# Fitting a minibinder to an actinomycete carrier domain

The surface covered by this 67-residue minibinder was a largely helical patch of a carrier domain-containing protein from Actinomycetes. Small alanines sat among larger nonpolar side chains, with an arginine on one flank and acidic residues on the other.

The target sequence: MNKRDTVKAALLEIVNEVAGPVEHLDEDQLLVDQLGLESLHLARLVAVLEMELDTDPFSDTLPITSVRTVGDLLQAYDPVVLPRLGAGEPS

The starting binder: PPKYPFFIIPFEYKPGEYIFLLLDENGNLLRAGLLKDHDYTISQDGKTVTITKKSDPDKKYEYTLPN

Computed backbone of the complex, before any changes:
């Protein structure tokens, strides 16, 4: 299972405990305001993902507080998602 | 506004498995991980927490508690 799938699976497990059954996660969903996660849930998620992925992407340069959406979380663990679509984005 | 000290909170997320939470003065999560895989030290003045991962003890995460 790739990093993206692992992150989504771990997150979905926690979301199902907190918000009830959901079938999928949209990357635009807010972890706190829409999915109802709190600091303890995020801490559990980070710890589980460190165990499963043997990586800890959060540091002085990438604080956990910068992660607000499902997509932000995925980007933290799998930053290679950046598009090959370099047309016009940097304006 | 006055600042809280940082908190390290152990939590049993499943039987026999503990995590820690490092929170800032506003309750925001700064770092978390498996409790058994990390060491932390508090400086003698109580103002600095240093967290290291046991698998990589040369890599340290230092947090200075506000005065």

At the outset, binder residues I19, L21, L29 and A32 gathered around the target's A43, while the binder's R31, H38 and K53 met the acidic flank. Every structure here, and every verdict on binding, came from computation rather than measurement. Each candidate was made from the best design so far, called the baseline, and compared with it.

## 1. H38R

Given H38R, the model expected diminished binding. The histidine had donated or accepted a hydrogen bond at the target's E50. Arginine would seem a natural partner for a glutamate, but this candidate could not be placed reliably on the target, so the cause stayed unclear.

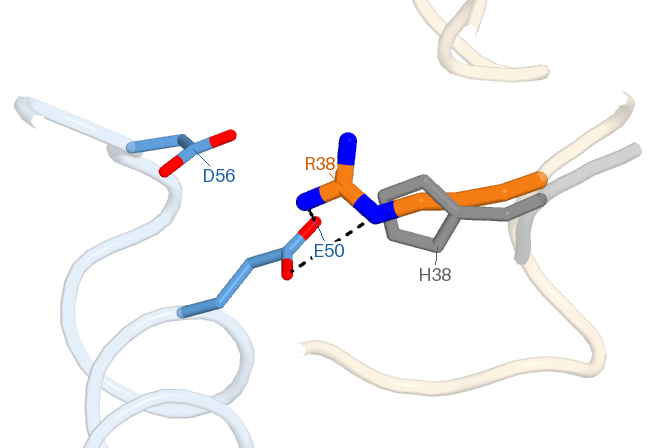
H38R beside target E50 and D56, with the old side chain in gray, the new one in orange and target residues in blue. These views use one predicted model apiece and draw its polar contacts as dashes; the text goes by what most predictions agree on, which may be fewer bonds.

## 2. I19L, L34V and H38K

In the candidate with I19L, L34V and H38K, predicted recognition of the target was poorer than in the baseline. Binder I19 had rested against target A43, R44 and A47, and binder L34 against target A47 and M51. Reshaping them may have spoiled that fit, but no dependable pose emerged, and the lysine could also have been responsible.

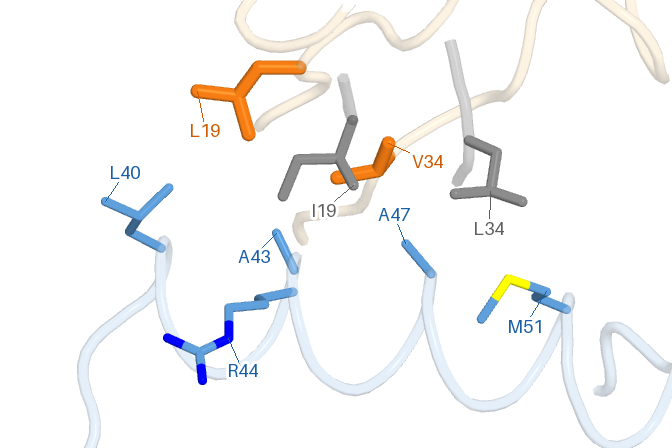
I19L and L34V, laid onto the baseline's pose, near target L40, A43, R44, A47 and M51.

## 3. A32R

As I read the prediction, A32R was a loss for binding. The binder's alanine had sat directly against the target's A43. The new binding position was uncertain, but a long, charged side chain probably suited that close nonpolar contact poorly.

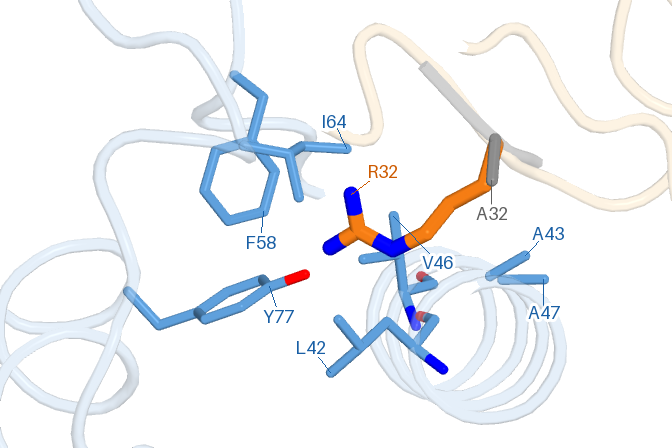
A32R, laid onto the baseline's pose, among target residues including A43, V46, F58 and I64.

## 4. H38Y

Taken alone, H38Y was predicted to make the binder hold the target less tightly. Tyrosine can form hydrogen bonds, but its longer reach may not have reproduced histidine's link to target E50. There was no trustworthy structure to check that against.

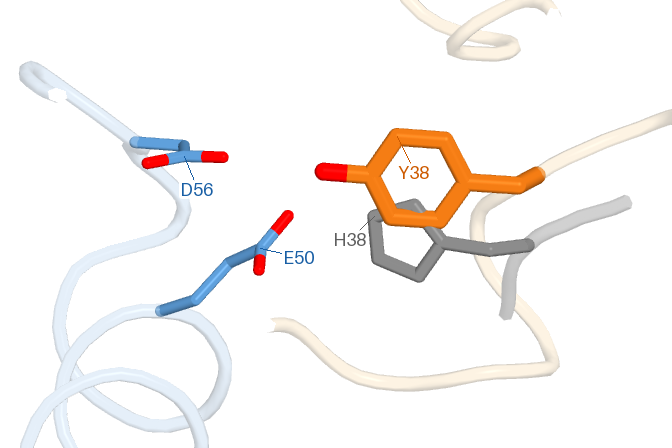
H38Y beside target E50 and D56.

## 5. L29Y

According to the structural model, L29Y decreased binding. The leucine had nestled among target L42, A43 and I64. The candidate found no convincing pose, perhaps because a broad ring with a polar tip fitted that site badly.

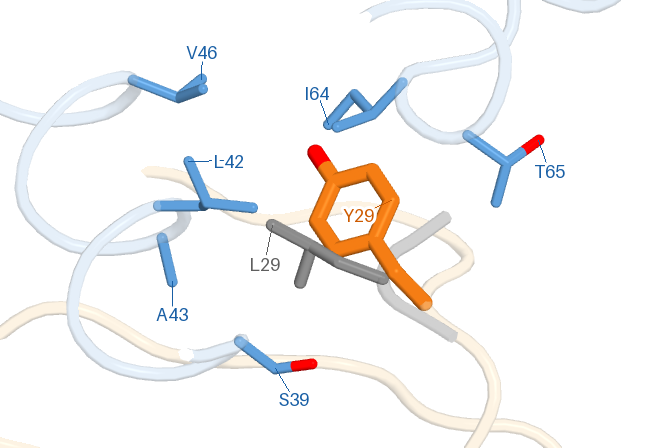
L29Y, laid onto the baseline's pose, near target residues including L42, A43 and I64.

## 6. L29I

With L29I, the model expected weaker binding, and again left the binder's placement in doubt. Isoleucine matches leucine in size but branches closer to the backbone. This suggested that the site formed by target L42, A43 and I64 was sensitive to shape as well as greasiness.

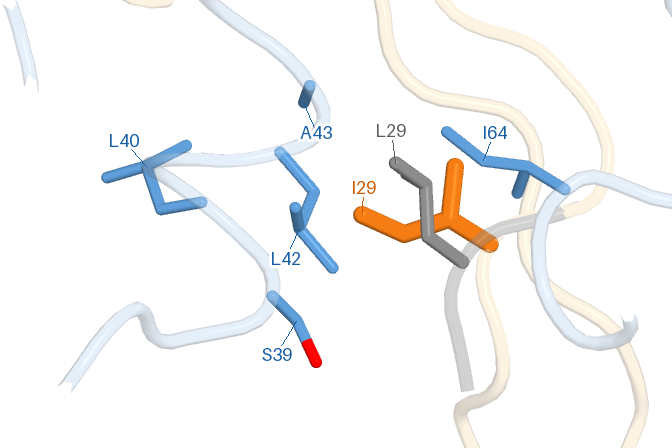
L29I with target S39, L40, L42, A43 and I64.

## 7. F11Y, A32K and G33A

In the candidate carrying F11Y, A32K and G33A, computed recognition fell below the baseline's. Binder F11 had leaned on target L40, binder A32 had met target A43, and binder G33 had just grazed target A47 and E50. Enlarging the small residues may have crowded the helix, though without a reliable pose or separate tests, no single replacement could be blamed.

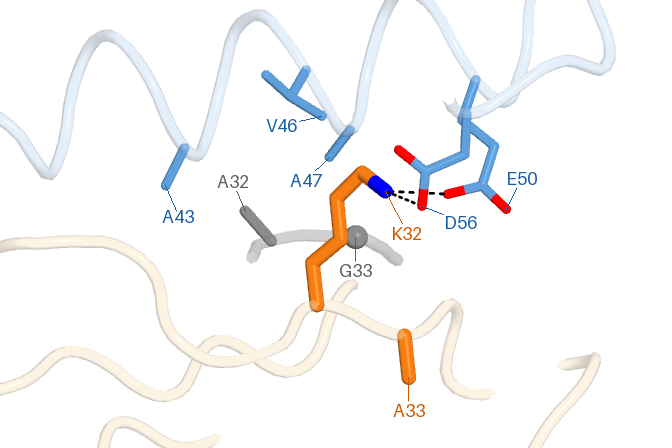
A32K and G33A near target A43, V46, A47, E50 and D56.

## 8. P15L, L21F and H38S

To my eye, P15L, L21F and H38S added up to a predicted loss. Binder P15 had made no lasting contact, whereas binder L21 had touched target L40 and A43, and binder H38 had bonded to target E50. Phenylalanine may have been too bulky or serine too short, but the complex was too uncertain to tell. The starting design remained the baseline.

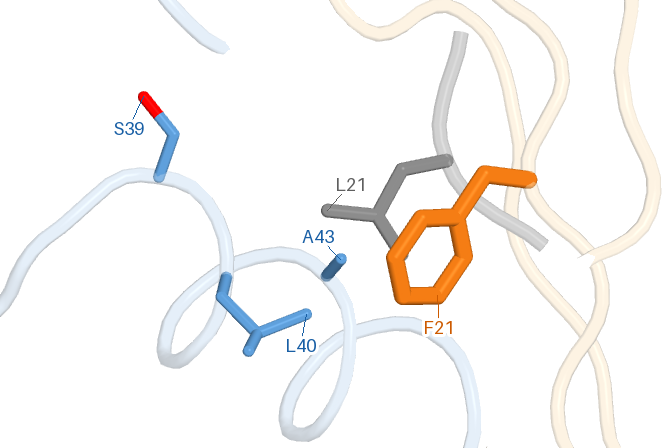
L21F beside target S39, L40 and A43.

## 9. Y13E

On its own, Y13E was predicted to make binding far tighter. The tyrosine had lain against target R44 and V48. Glutamate kept the V48 contact and formed a salt bridge with R44, giving that positive charge a negative partner.

The binder's F11 also moved from target L40 to target A47, V48 and M51, so the gain may have reflected both charge pairing and repacking. Y13E entered the baseline.

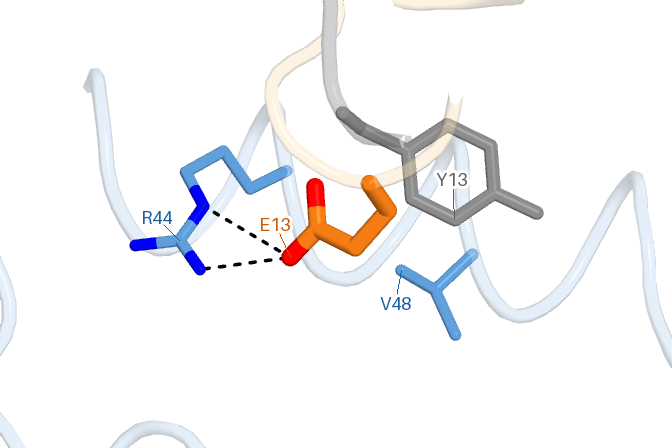
Y13E with target R44 and V48, the old binder laid onto the new pose.

## 10. E12W

In the structural model, E12W left binding about the same. The binder's glutamate had formed a salt bridge with target R44, while tryptophan lay against target E17 and R44. The added packing may have offset the lost charge pair. The replacement was not kept.

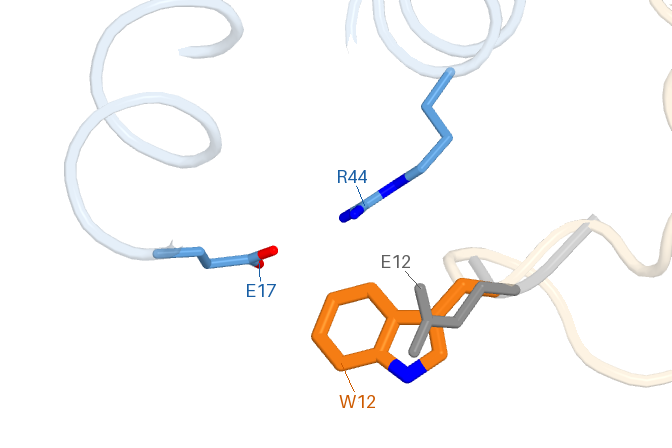
E12W beside target E17 and R44.

## 11. P1S

Given P1S, the model expected improved binding. Neither proline nor serine at the binder's tip stayed in touch with the target. Elsewhere, binder R31 gained a salt bridge to target D60 and stopped resting on target S59, but the contacts did not explain how the replacement helped. P1S was carried forward.

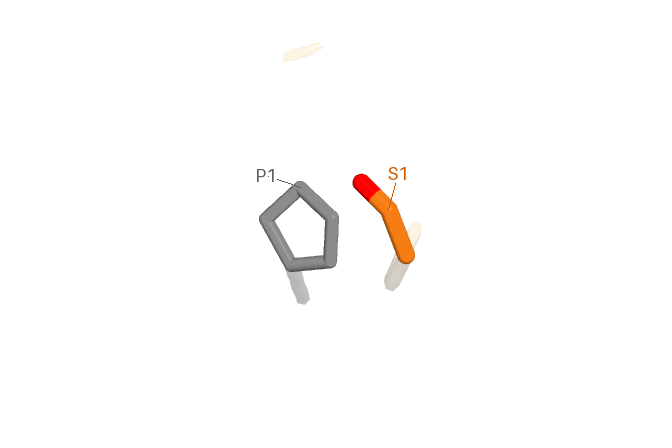
P1S, with no target residue close enough to draw.

## 12. Y61E

In the Y61E candidate, predicted recognition was better than in the baseline. The tyrosine had only brushed target D60, whereas glutamate settled against target S59.

Binder L30 gained a backbone-to-backbone hydrogen bond with target I64. Binder R31 traded its salt bridge to target D60 for one to D56, and bonded to the backbone of target F58. An unfavorable approach between binder E12 and target E17 disappeared, as did the contact of binder I19 with target R44. The benefit plausibly came from this wider adjustment, and Y61E joined the baseline.

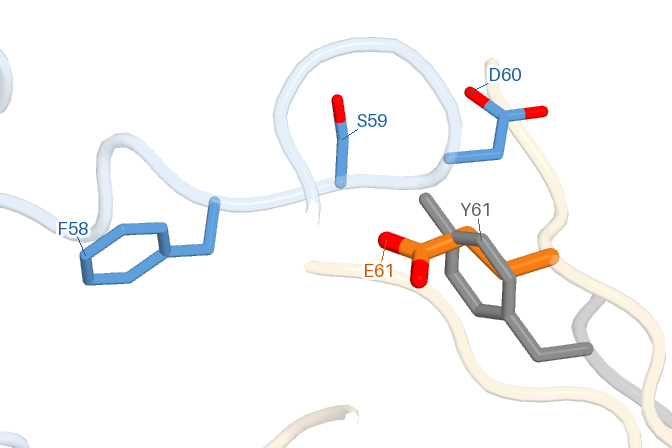
Y61E near target F58, S59 and D60.

## 13. L21F, L34F and E61M

The way I saw it, L21F, L34F and E61M together were a loss for modelled binding. Binder F21 kept target A43 and added target L40, which binder I9 now touched too. Binder F34 still covered target A47, E50 and M51 but lost the backbone hydrogen bond to E50, and binder M61 let go of the target.

Binder L29 also lost its hold on target S39, and the backbone bond between binder L30 and target I64 broke. The larger rings may have propped the surfaces apart, although their effect could not be separated from the methionine's.

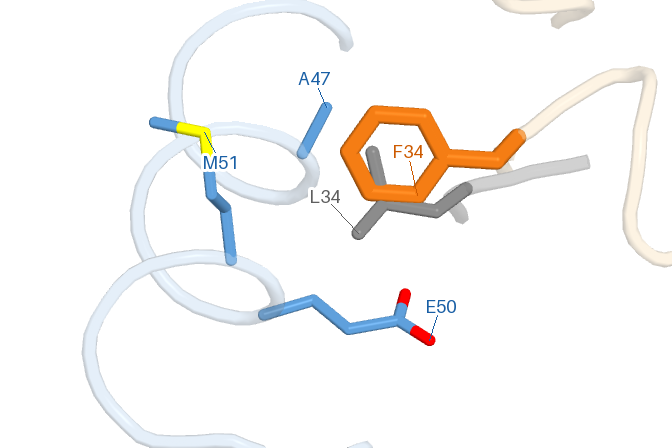
L34F against target A47, E50 and M51.

## 14. S43T

By itself, S43T was expected to leave the binder holding on far less tightly. Neither side chain in this binder loop made a persistent target contact. Yet binder D39 drew near the like-charged target E50, and binder L30, H38 and K53 lost hydrogen bonds to target I64, D56 and F58, respectively. A new bond from binder Y40 to target D56 apparently did not compensate. How an added methyl group caused all this was unclear.

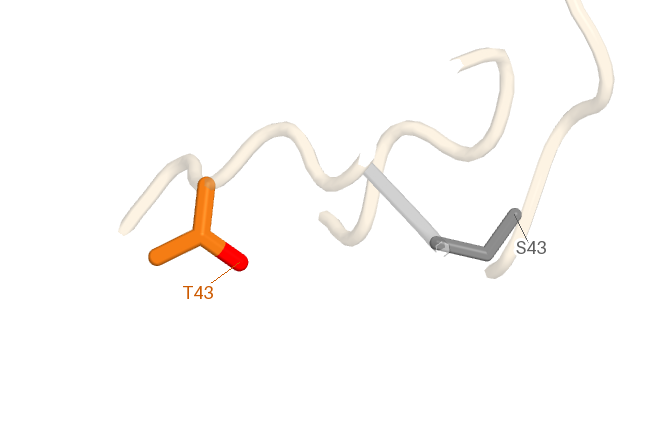
S43T, the old binder laid onto the new pose, with no target residue close enough to draw.

## 15. K14E

According to the model, K14E left binding essentially unaffected. Lysine and glutamate both merely skimmed target M51, so reversing the charge probably had little to act on. The baseline kept its lysine.

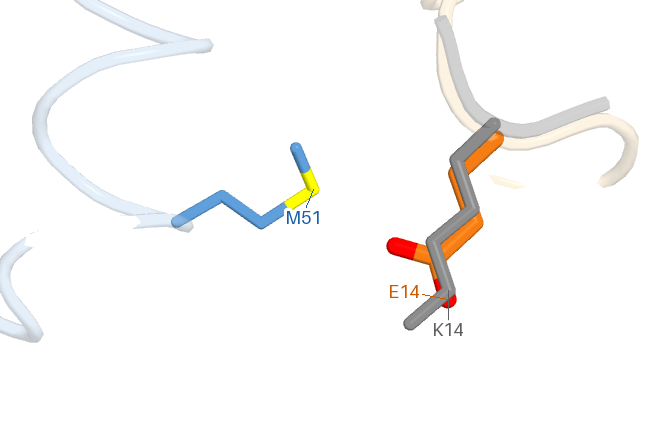
K14E near target M51.

## 16. L30W, D37N and H38R

Given L30W, D37N and H38R, the model expected stronger binding. The tryptophan preserved the backbone bond to target I64 and spread over target P63 and T65. The asparagine replaced a negative charge near target E50 with a hydrogen bond to it. The arginine formed salt bridges with target E50 and D56, where the baseline's histidine had hydrogen-bonded to D56.

Binder K14 also closed onto target M51, and binder K53 exchanged its bond to the backbone of target F58 for a salt bridge with D56. H38R alone had fared worse in the starting design, so either its surroundings now suited it or its companions outweighed its cost. All three replacements were kept, with the credit undivided.

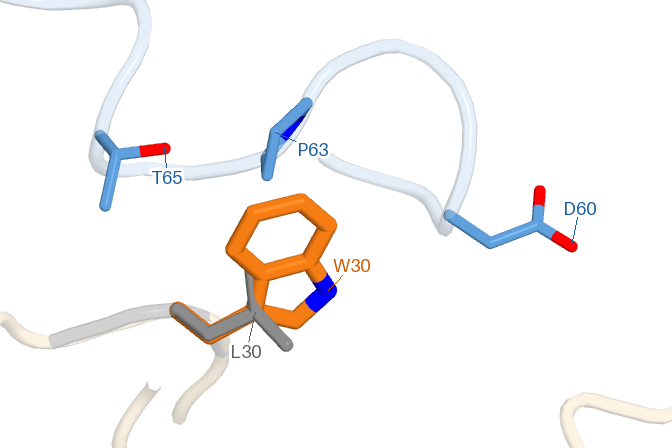
L30W with target D60, P63 and T65.

## The final design and what this target wants

Candidate 16 was the best overall, carrying P1S, Y13E, L30W, D37N, H38R and Y61E. It was predicted to bind far better than the start, with a confidently modelled interface.

The final sequence: SPKYPFFIIPFEEKPGEYIFLLLDENGNLWRAGLLKNRDYTISQDGKTVTITKKSDPDKKEEYTLPN

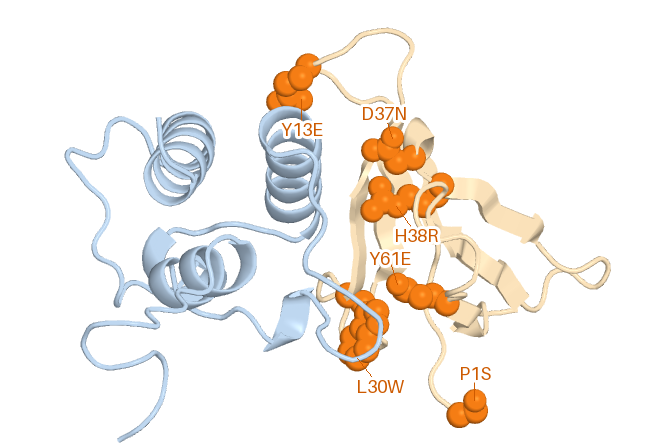
The whole final complex, with the target in pale blue, the binder in pale orange and side chains that differ from the start as orange spheres.

The predictions favored a close nonpolar fit over target A43 and A47, supplied by binder I19, L21, L29, L34 and the small A32, with F11 alongside. Every candidate that altered this core fared worse, whether it added bulk, added charge or only moved a branch, though several carried other replacements too.

Around the core, they favored complementary polar groups: glutamate at binder position 13 for target R44, and binder R31, N37, R38 and K53 facing target E50 and D56. The best design also laid binder W30 over target P63 and T65, and binder E61 against target S59. The evidence for positions 30, 37 and 38 applied only to the three together.

The modelled results argued against bringing negative charge toward target E50 and against losing the backbone bond to target I64. They also favored keeping serine at binder positions 1 and 43, which mattered despite having no steady contact with the target.